# Design review of a minibinder against a Salinisphaera phosphohydrolase

The starting design was a helical minibinder of 83 residues that laid its first and third helices against a mostly helical surface of a phosphohydrolase from Salinisphaera.

Target sequence: MTYADDTPMRDVLAGMAGVDAEACQEFARRQAATGHGADLAVAAALLHDLAFAAQLDRPDELMRWKDPETQSPLDPEQLMTLLQHCSEKRRDDAGTLIAGMSFADISALSSIASYLAQACAQLRRFGTRPPDPQQSLF

Starting binder sequence: SEEEKKAKIKPILERKLGFVKFVKKFFTENHEPEEIKELVEKQTELIKLLEDVIGDSEKITKANLKELLKLTSEVTDAVIKVV

Folding the sequences together gives this model.
């Protein structure tokens, strides 16, 4: 799906929660535009690591796991809370939320984190705008 | 079975390997070498263990998975120090 500058943030977040790579790219672009590109890159790295650990810590669920034909989207509010925890380096808070999530949701987190990291790298190759001190990461 | 478990784990390790290599490239392109020396050393150790375990399914063991998790945490801690 293609996103425009005037697309409401809630629609971008819903797309990202549905593991849409273009939504992740648009989210990263908006974070970079307000000076939070590096914060988002840290958040993506930490989120990916926590999802990786959670996948390996659930061998019974892993054995039963099949890639679904359709992915149920994550709760966008929960995803934003996770990204906020990770950007603030709150490993325990993020880990607690992940511990209560399904294996499908954890696998989706891994994909979202990968898309966000890729988007952050691309934006640095094309430049970023100065930080906007009036906006938080989320 | 044991072979089914290894077959399910291998793709997860392969995706992690790709991610760590990508993040290493990202930091190398955006930082001075001395700023990221510890990070690159830890990423290199993690990449080496991932490659060893992916390349030999007999190395997909509980001990090696535990070491992978330990190195993963150390890499993340090093990322946090840089930023």

On binder helix 1, K5, K8 and I9 lay against the target patch formed by L62 and M63, while I12 and L13 covered target F52. Binder K16 hydrogen-bonded to target H48 and formed a salt bridge with target D49. Farther along, binder F19, F22 and F26 followed an alanine-rich surface that included target A45, A117 and A121.

On helix 3, binder L69 and T72 also met target F52, and binder T76 hydrogen-bonded to target D49. Binder S73 and D77 engaged target R91, and binder I80 rested on target K89.

Binding effects were judged in silico, so outcomes and structures alike were computed rather than measured. Each mutant was made from, and compared with, the best design up to that point, called the baseline.

## 1. K5L

With K5L, the predicted association of the binder with the target improved, and this mutant became the baseline. Near the start of helix 1, the lysine had touched only target M63, whereas the leucine lay against both L62 and M63. A branched, uncharged side chain probably suited this nonpolar patch better than a flexible one ending in a charge.

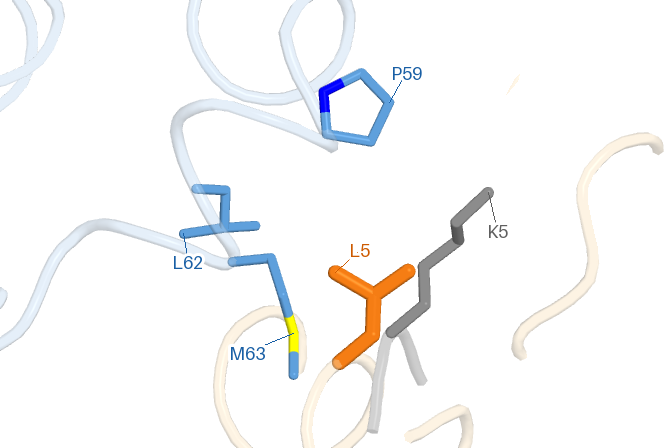
K5L beside target P59, L62 and M63, with the old side chain in gray, the new one in orange and target residues in blue. Throughout, dashed lines are the polar contacts of just the one model drawn; the text counts only contacts that most of the models share.

## 2. F22L/V23Q

For F22L/V23Q, the computed verdict on binding was favorable, and both helix 1 replacements were carried forward. In the baseline, binder F22 had contacted target Q118, and L22 reached A117 as well. Position 23 only grazed target A45 as either valine or glutamine.

Elsewhere, binder F19 exchanged target S114 for A44 and A113, binder I9 gained target L56, and binder K16 lost its salt bridge to target D49. The smaller leucine may have let the helix settle against the target's alanines, although this mutant alone could not separate the two replacements.

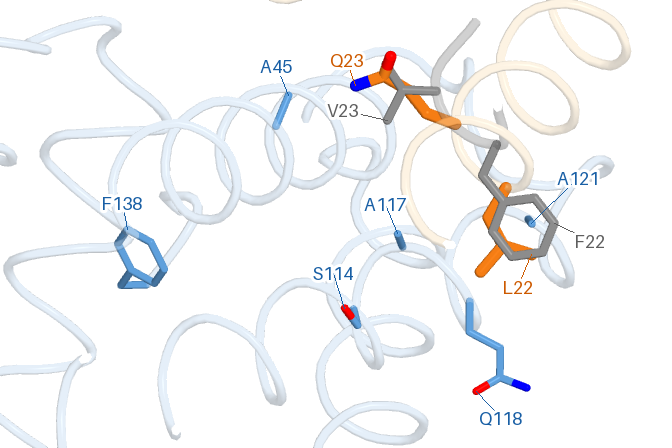
F22L/V23Q with target A45, S114, A117, Q118, A121 and F138.

## 3. F27V

For binding to the target, F27V was predicted to be neutral, and the baseline stood. The phenylalanine on helix 1 had leaned on target A41, while the valine found no lasting partner. Binder K25 also lost its hydrogen bond to the backbone of target A121, and binder V79 left target V42, while binder T76 gained packing against target D49. The ring's contact with A41 appeared dispensable.

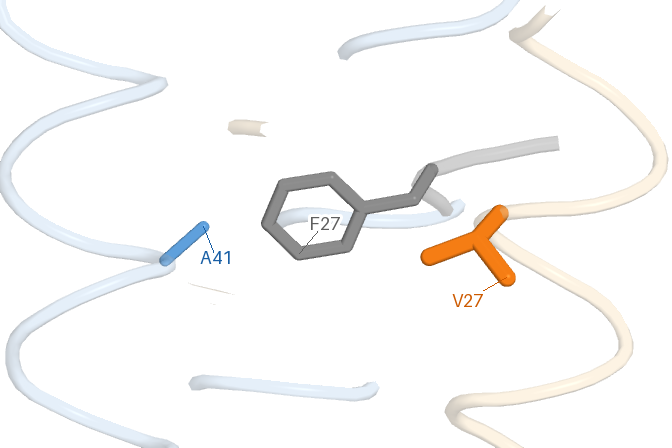
F27V next to target A41.

## 4. N30Q/V83H

For the N30Q/V83H mutant, the modelled strength of binding persisted, and neither replacement was kept. On helix 1, Q30 rested on target R124, which the asparagine had only brushed. At the binder's C terminus, H83 retained the valine's contacts with target A38 and V42 and added packing and a hydrogen bond to D39.

These gains may have been offset elsewhere, since binder K25, F27 and I80 lost their respective contacts with target A121, A41 and L46.

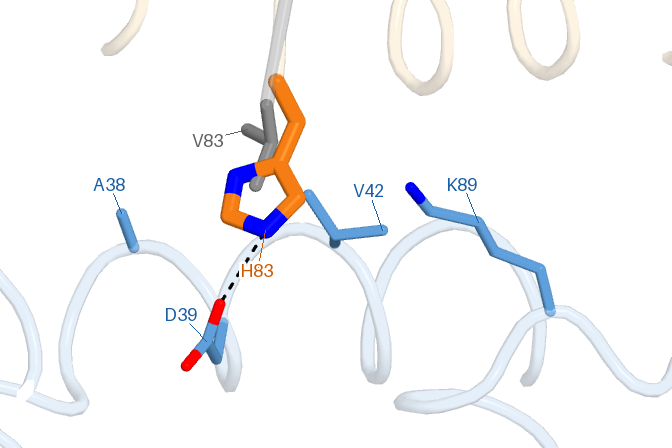
V83H among target A38, D39, V42 and K89.

## 5. N30D/V79I

With N30D/V79I introduced, the predicted affinity fell, and the pair was discarded. Binder D30 came to lie against target R124. On helix 3, however, V79 had sat against target V42, and the larger isoleucine merely skimmed A45.

Binder F19 moved off target A44, A45 and A113 onto S114, and binder F26 picked up target Q118 and Q122. Extra bulk at position 79 could have altered how the binder sat, but the new charge at position 30 could not be ruled out.

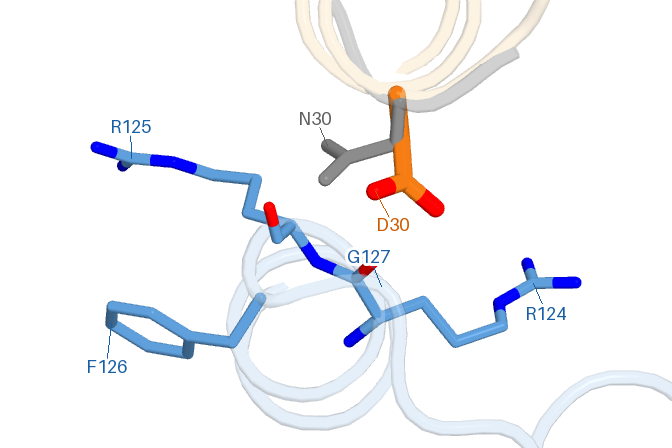
N30D near target R124, R125, F126 and G127, with the old binder laid onto the new pose.

## 6. F26E

With F26E, the computed association seemed to hold, and the baseline was unchanged. The ring on helix 1 had touched target A41, C120 and A121, of which the glutamate kept only A121. Binder F19 again traded target A44, A45 and A113 for S114, so that shift did not always carry a penalty. New contacts from binder T76 to target A45 and from binder I80 to target V42 may have compensated.

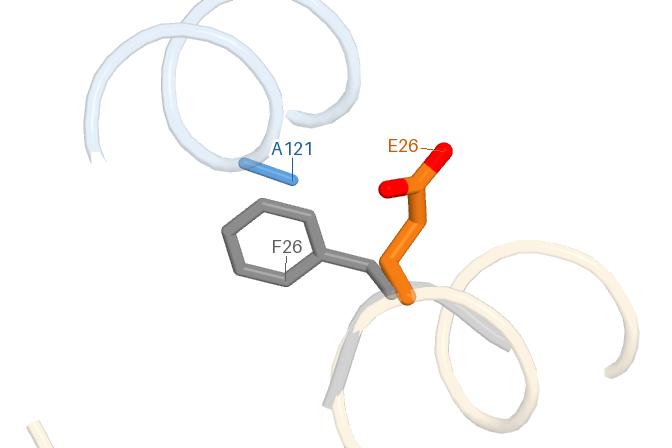
F26E beside target A121, with the old binder superimposed on the new pose.

## 7. V79L

The predicted binding verdict on V79L was unfavorable, so the valine stayed. Both side chains contacted target V42 from helix 3, and the local contacts did not explain the decline. Across the interface, binder F19 left target A44, A45 and A113 for S114, while binder K16 regained its salt bridge to target D49. Together with mutant 5, this suggested that position 79 had little room for anything larger than valine.

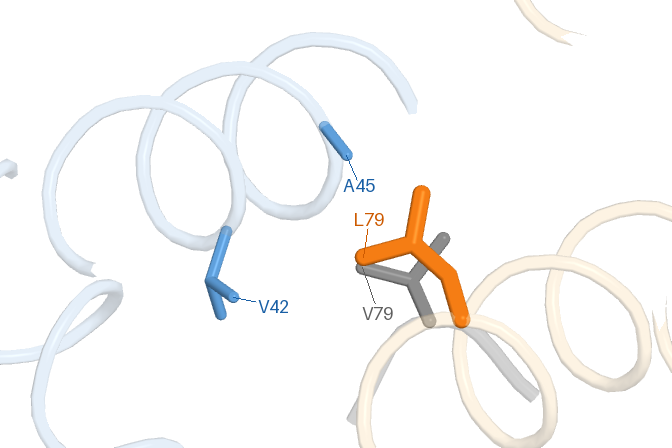
V79L facing target V42 and A45.

## 8. R15K/L22F

R15K/L22F was detrimental to modelled binding and was not retained. On helix 1, R15 had lain along target S110 and S111 and hydrogen-bonded to S111, whereas the lysine made no stable contact. Restoring phenylalanine at position 22 gave up target A117, and binder F19 again slid from target A44, A45 and A113 to S114.

The loss of arginine's broad hydrogen-bonding group, the return of the bulky ring, or both could have been responsible.

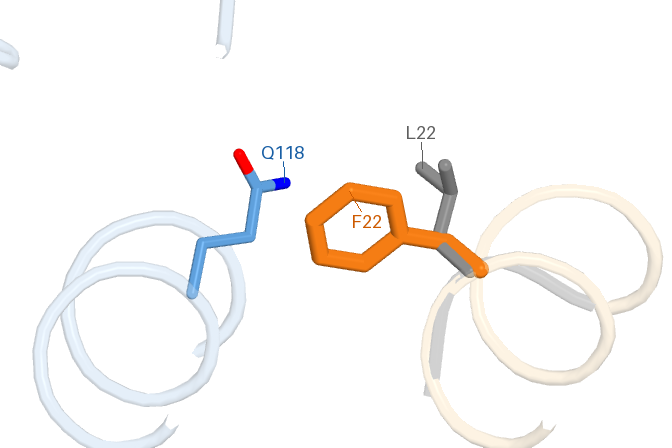
L22F beside target Q118, with the old binder laid onto the new pose.

## 9. K16S

For the K16S mutant, the predicted strength of binding grew, and it became the baseline. In the middle of helix 1, the serine preserved the hydrogen bond to target H48 and the contact with F52, giving up only the lysine's packing against H48. Binder I12 gained target L56, and binder T76 gained packing against target A45 and D49.

The lysine had no salt bridge to target D49 in the preceding baseline. A short polar residue probably supplied the useful hydrogen bond without crowding the interface or holding an unpaired charge there.

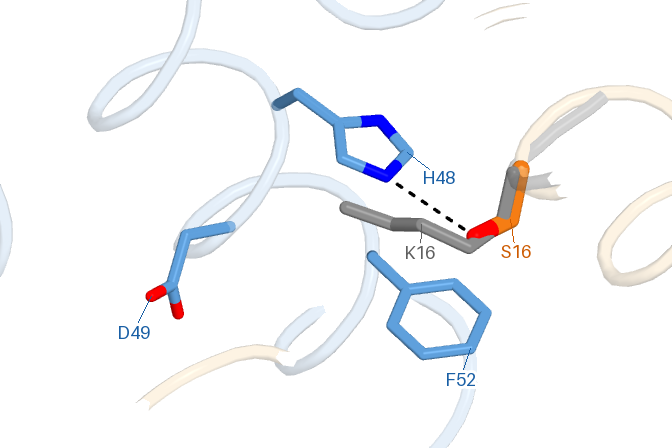
K16S with target H48, D49 and F52.

## 10. Q23E

With Q23E introduced, the computed affinity held steady, and the glutamine was kept. Either side chain on helix 1 made only glancing contact with target A45, and the sole loss was binder T76's packing on that same alanine. Position 23 seemed too weakly engaged for an added negative charge to matter.

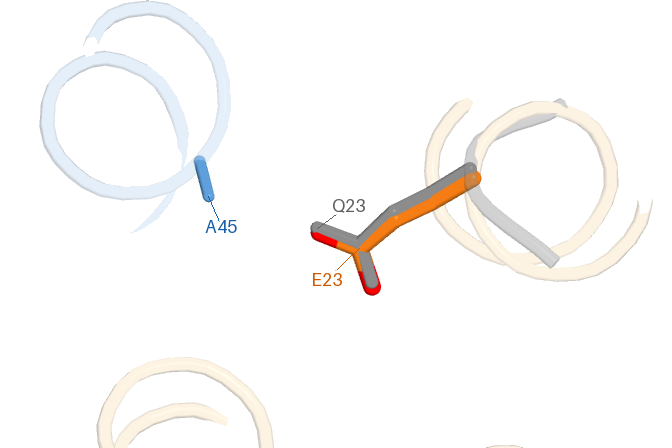
Q23E near target A45.

## 11. R15P/L68F

With R15P/L68F, the modelled association appeared to hold, and neither replacement was adopted. The proline on helix 1 abandoned the arginine's contacts with target S110 and S111 and touched F52. On helix 3, position 68 moved from target F52 to L56. Binder L13 and L69 also lost target F52, binder L5 lost target P59, and binder L22 gained target A121.

Proline usually strains a helix, and the contacts did not explain why so much change was tolerated. The hydrogen bond to target S111 was apparently not essential in this combination.

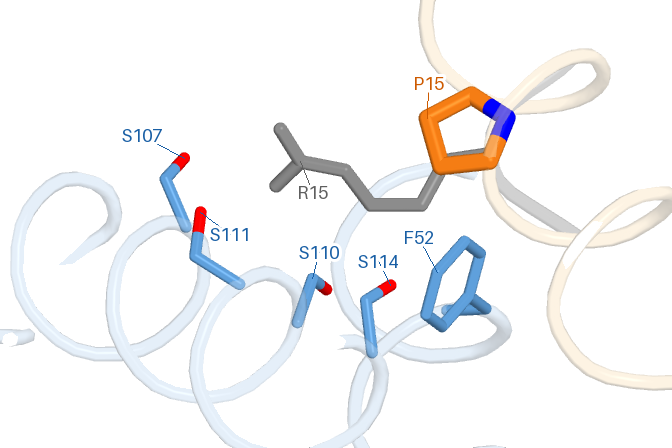
R15P with target F52, S107, S110, S111 and S114.

## 12. I9M

For I9M, the computed binding verdict was neutral, leaving isoleucine in the baseline. Methionine reached target L56 from helix 1 just as isoleucine had, although neighboring binder I12 lost its own contact with that residue. The site seemed to accept either a branched or a flexible nonpolar side chain.

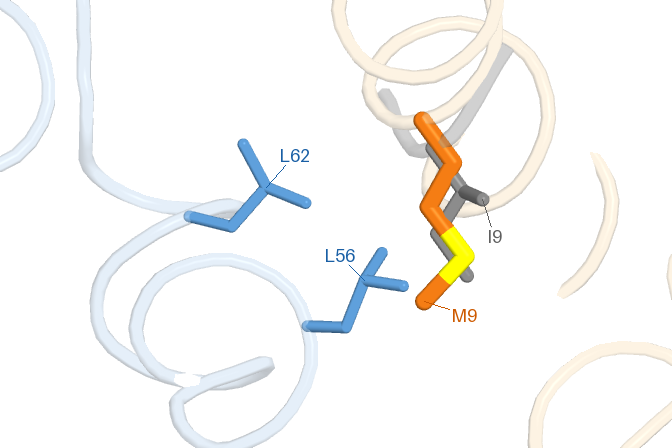
I9M beside target L56 and L62.

## 13. L69I

For predicted binding, L69I was neutral and was not carried forward. Both isomers lay against target F52, A53 and L56 from helix 3, and no other contact changed. Moving the branch point evidently mattered little while the same hydrophobic surface remained covered.

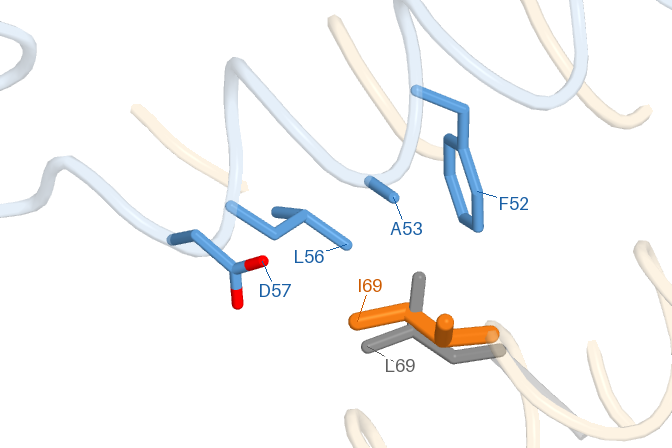
L69I against target F52, A53, L56 and D57.

## 14. I80A

For the I80A mutant, the expected strength of binding persisted, and the baseline remained. Near the end of helix 3, the alanine lost the isoleucine's reach to target L46 but still touched target K89 and kept the backbone hydrogen bond to it. A bond made by the main chain needs no large side chain, which may explain the tolerance.

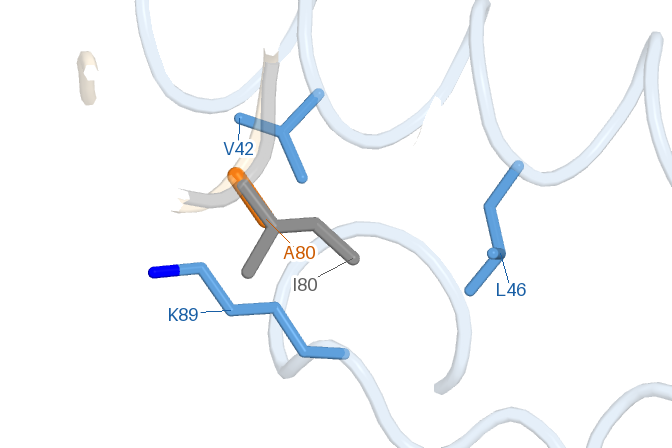
I80A with target V42, L46 and K89.

## 15. T76H

With T76H introduced, the modelled affinity fell, and the threonine was retained. On helix 3, T76 had fitted against target A45, L46 and D49 and hydrogen-bonded to D49. Histidine kept A45 and L46 but lost the aspartate entirely, and binder I80 came away from target L46. Threonine's compact pairing of a methyl and a hydroxyl probably matched this partly nonpolar, partly acidic site better than a larger ring could.

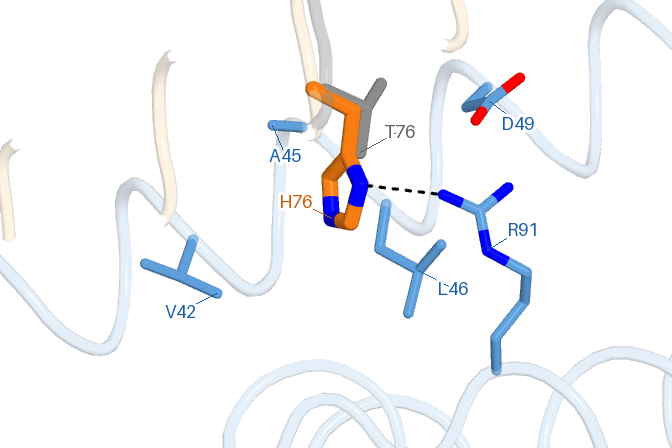
T76H among target V42, A45, L46, D49 and R91.

## 16. L13D/S73N

With L13D/S73N, the predicted association deteriorated, and both replacements were dropped. On helix 1, L13 had covered target F52, whereas the aspartate scarcely reached F52 or L56. On helix 3, N73 formed a hydrogen bond to target R91, which the baseline serine had only brushed.

The start of helix 1 also rearranged. Binder I9 and I12 lost target L56 and binder L5 lost target P59, while binder I9 gained target L62 and binder K8 bonded to the backbone of target M63. Placing a carboxylate beside a hydrophobic patch was the likelier cause of the decline, though it was not tested alone.

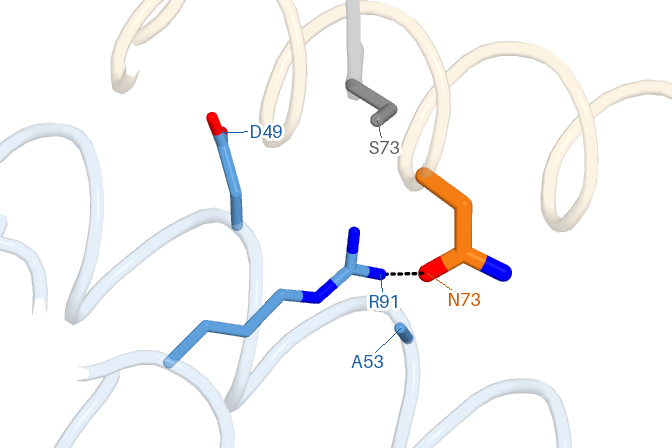
S73N near target D49, A53 and R91.

## 17. L68M

The modelled binding verdict on L68M was neutral, so the leucine stayed. Methionine took over the contact with target F52 from helix 3, and nothing else changed. As at binder position 9, a nonpolar side chain of similar size seemed sufficient.

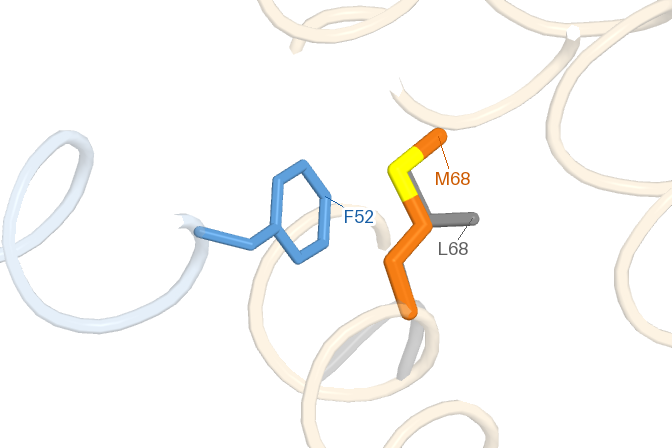
L68M beside target F52.

## 18. F27Y

For binding to the target, F27Y was computed to be neutral and was not adopted. The phenylalanine on helix 1 had rested on target A41, while the tyrosine only skimmed A41 and V42. Binder T76 lost target A45, binder I80 lost target L46, and the salt bridge from binder D77 to target R91 disappeared. In agreement with F27V, close packing at position 27 appeared to be optional.

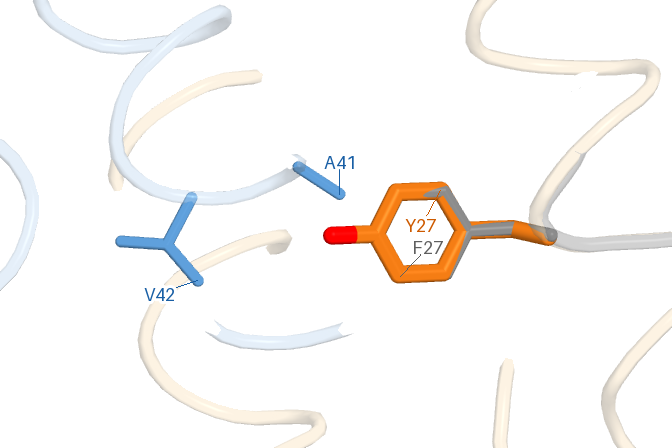
F27Y next to target A41 and V42.

## The best design

The best design was mutant 9, which carried K5L/K16S/F22L/V23Q relative to the start. It ranked far above the starting design in predicted binding, and its interface was modelled with confidence.

Final binder sequence: SEEELKAKIKPILERSLGFVKLQKKFFTENHEPEEIKELVEKQTELIKLLEDVIGDSEKITKANLKELLKLTSEVTDAVIKVV

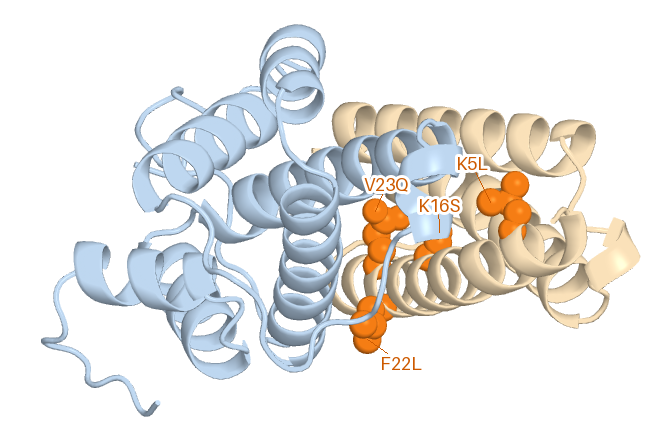
The whole final complex, with the target in pale blue, the binder in pale orange and the side chains that differ from the start as orange spheres.

## What the target wants from a binder

The predictions favored nonpolar coverage of target F52 and L56, supplied by binder I9, I12, L13, L68 and L69, and extended toward target P59 and M63 by leucine at position 5. Conservative hydrophobic replacements were tolerated at binder positions 9, 68 and 69.

Beside that patch, at target H48 and D49, they favored small hydrogen-bonding side chains: serine over lysine at binder position 16 and threonine over histidine at 76. Along the target's alanine-rich surface, the best design placed binder F19 against A44, A45, A113 and A117, although F19 itself was never varied. Leucine was the apparent preference at binder position 22, but it was only ever changed alongside another residue.

The predictions argued against enlarging binder V79 opposite target V42 and, less directly, against a charge at binder position 13 and the R15K/L22F combination. Binder positions 23, 26, 27 and 80 accepted the single replacements tried without predicted gain or loss, and added contacts from positions 30 and 83 brought no net benefit. Overall, the models favored compact side chains where the helices approached the target closely and uncharged ones over its hydrophobic patch.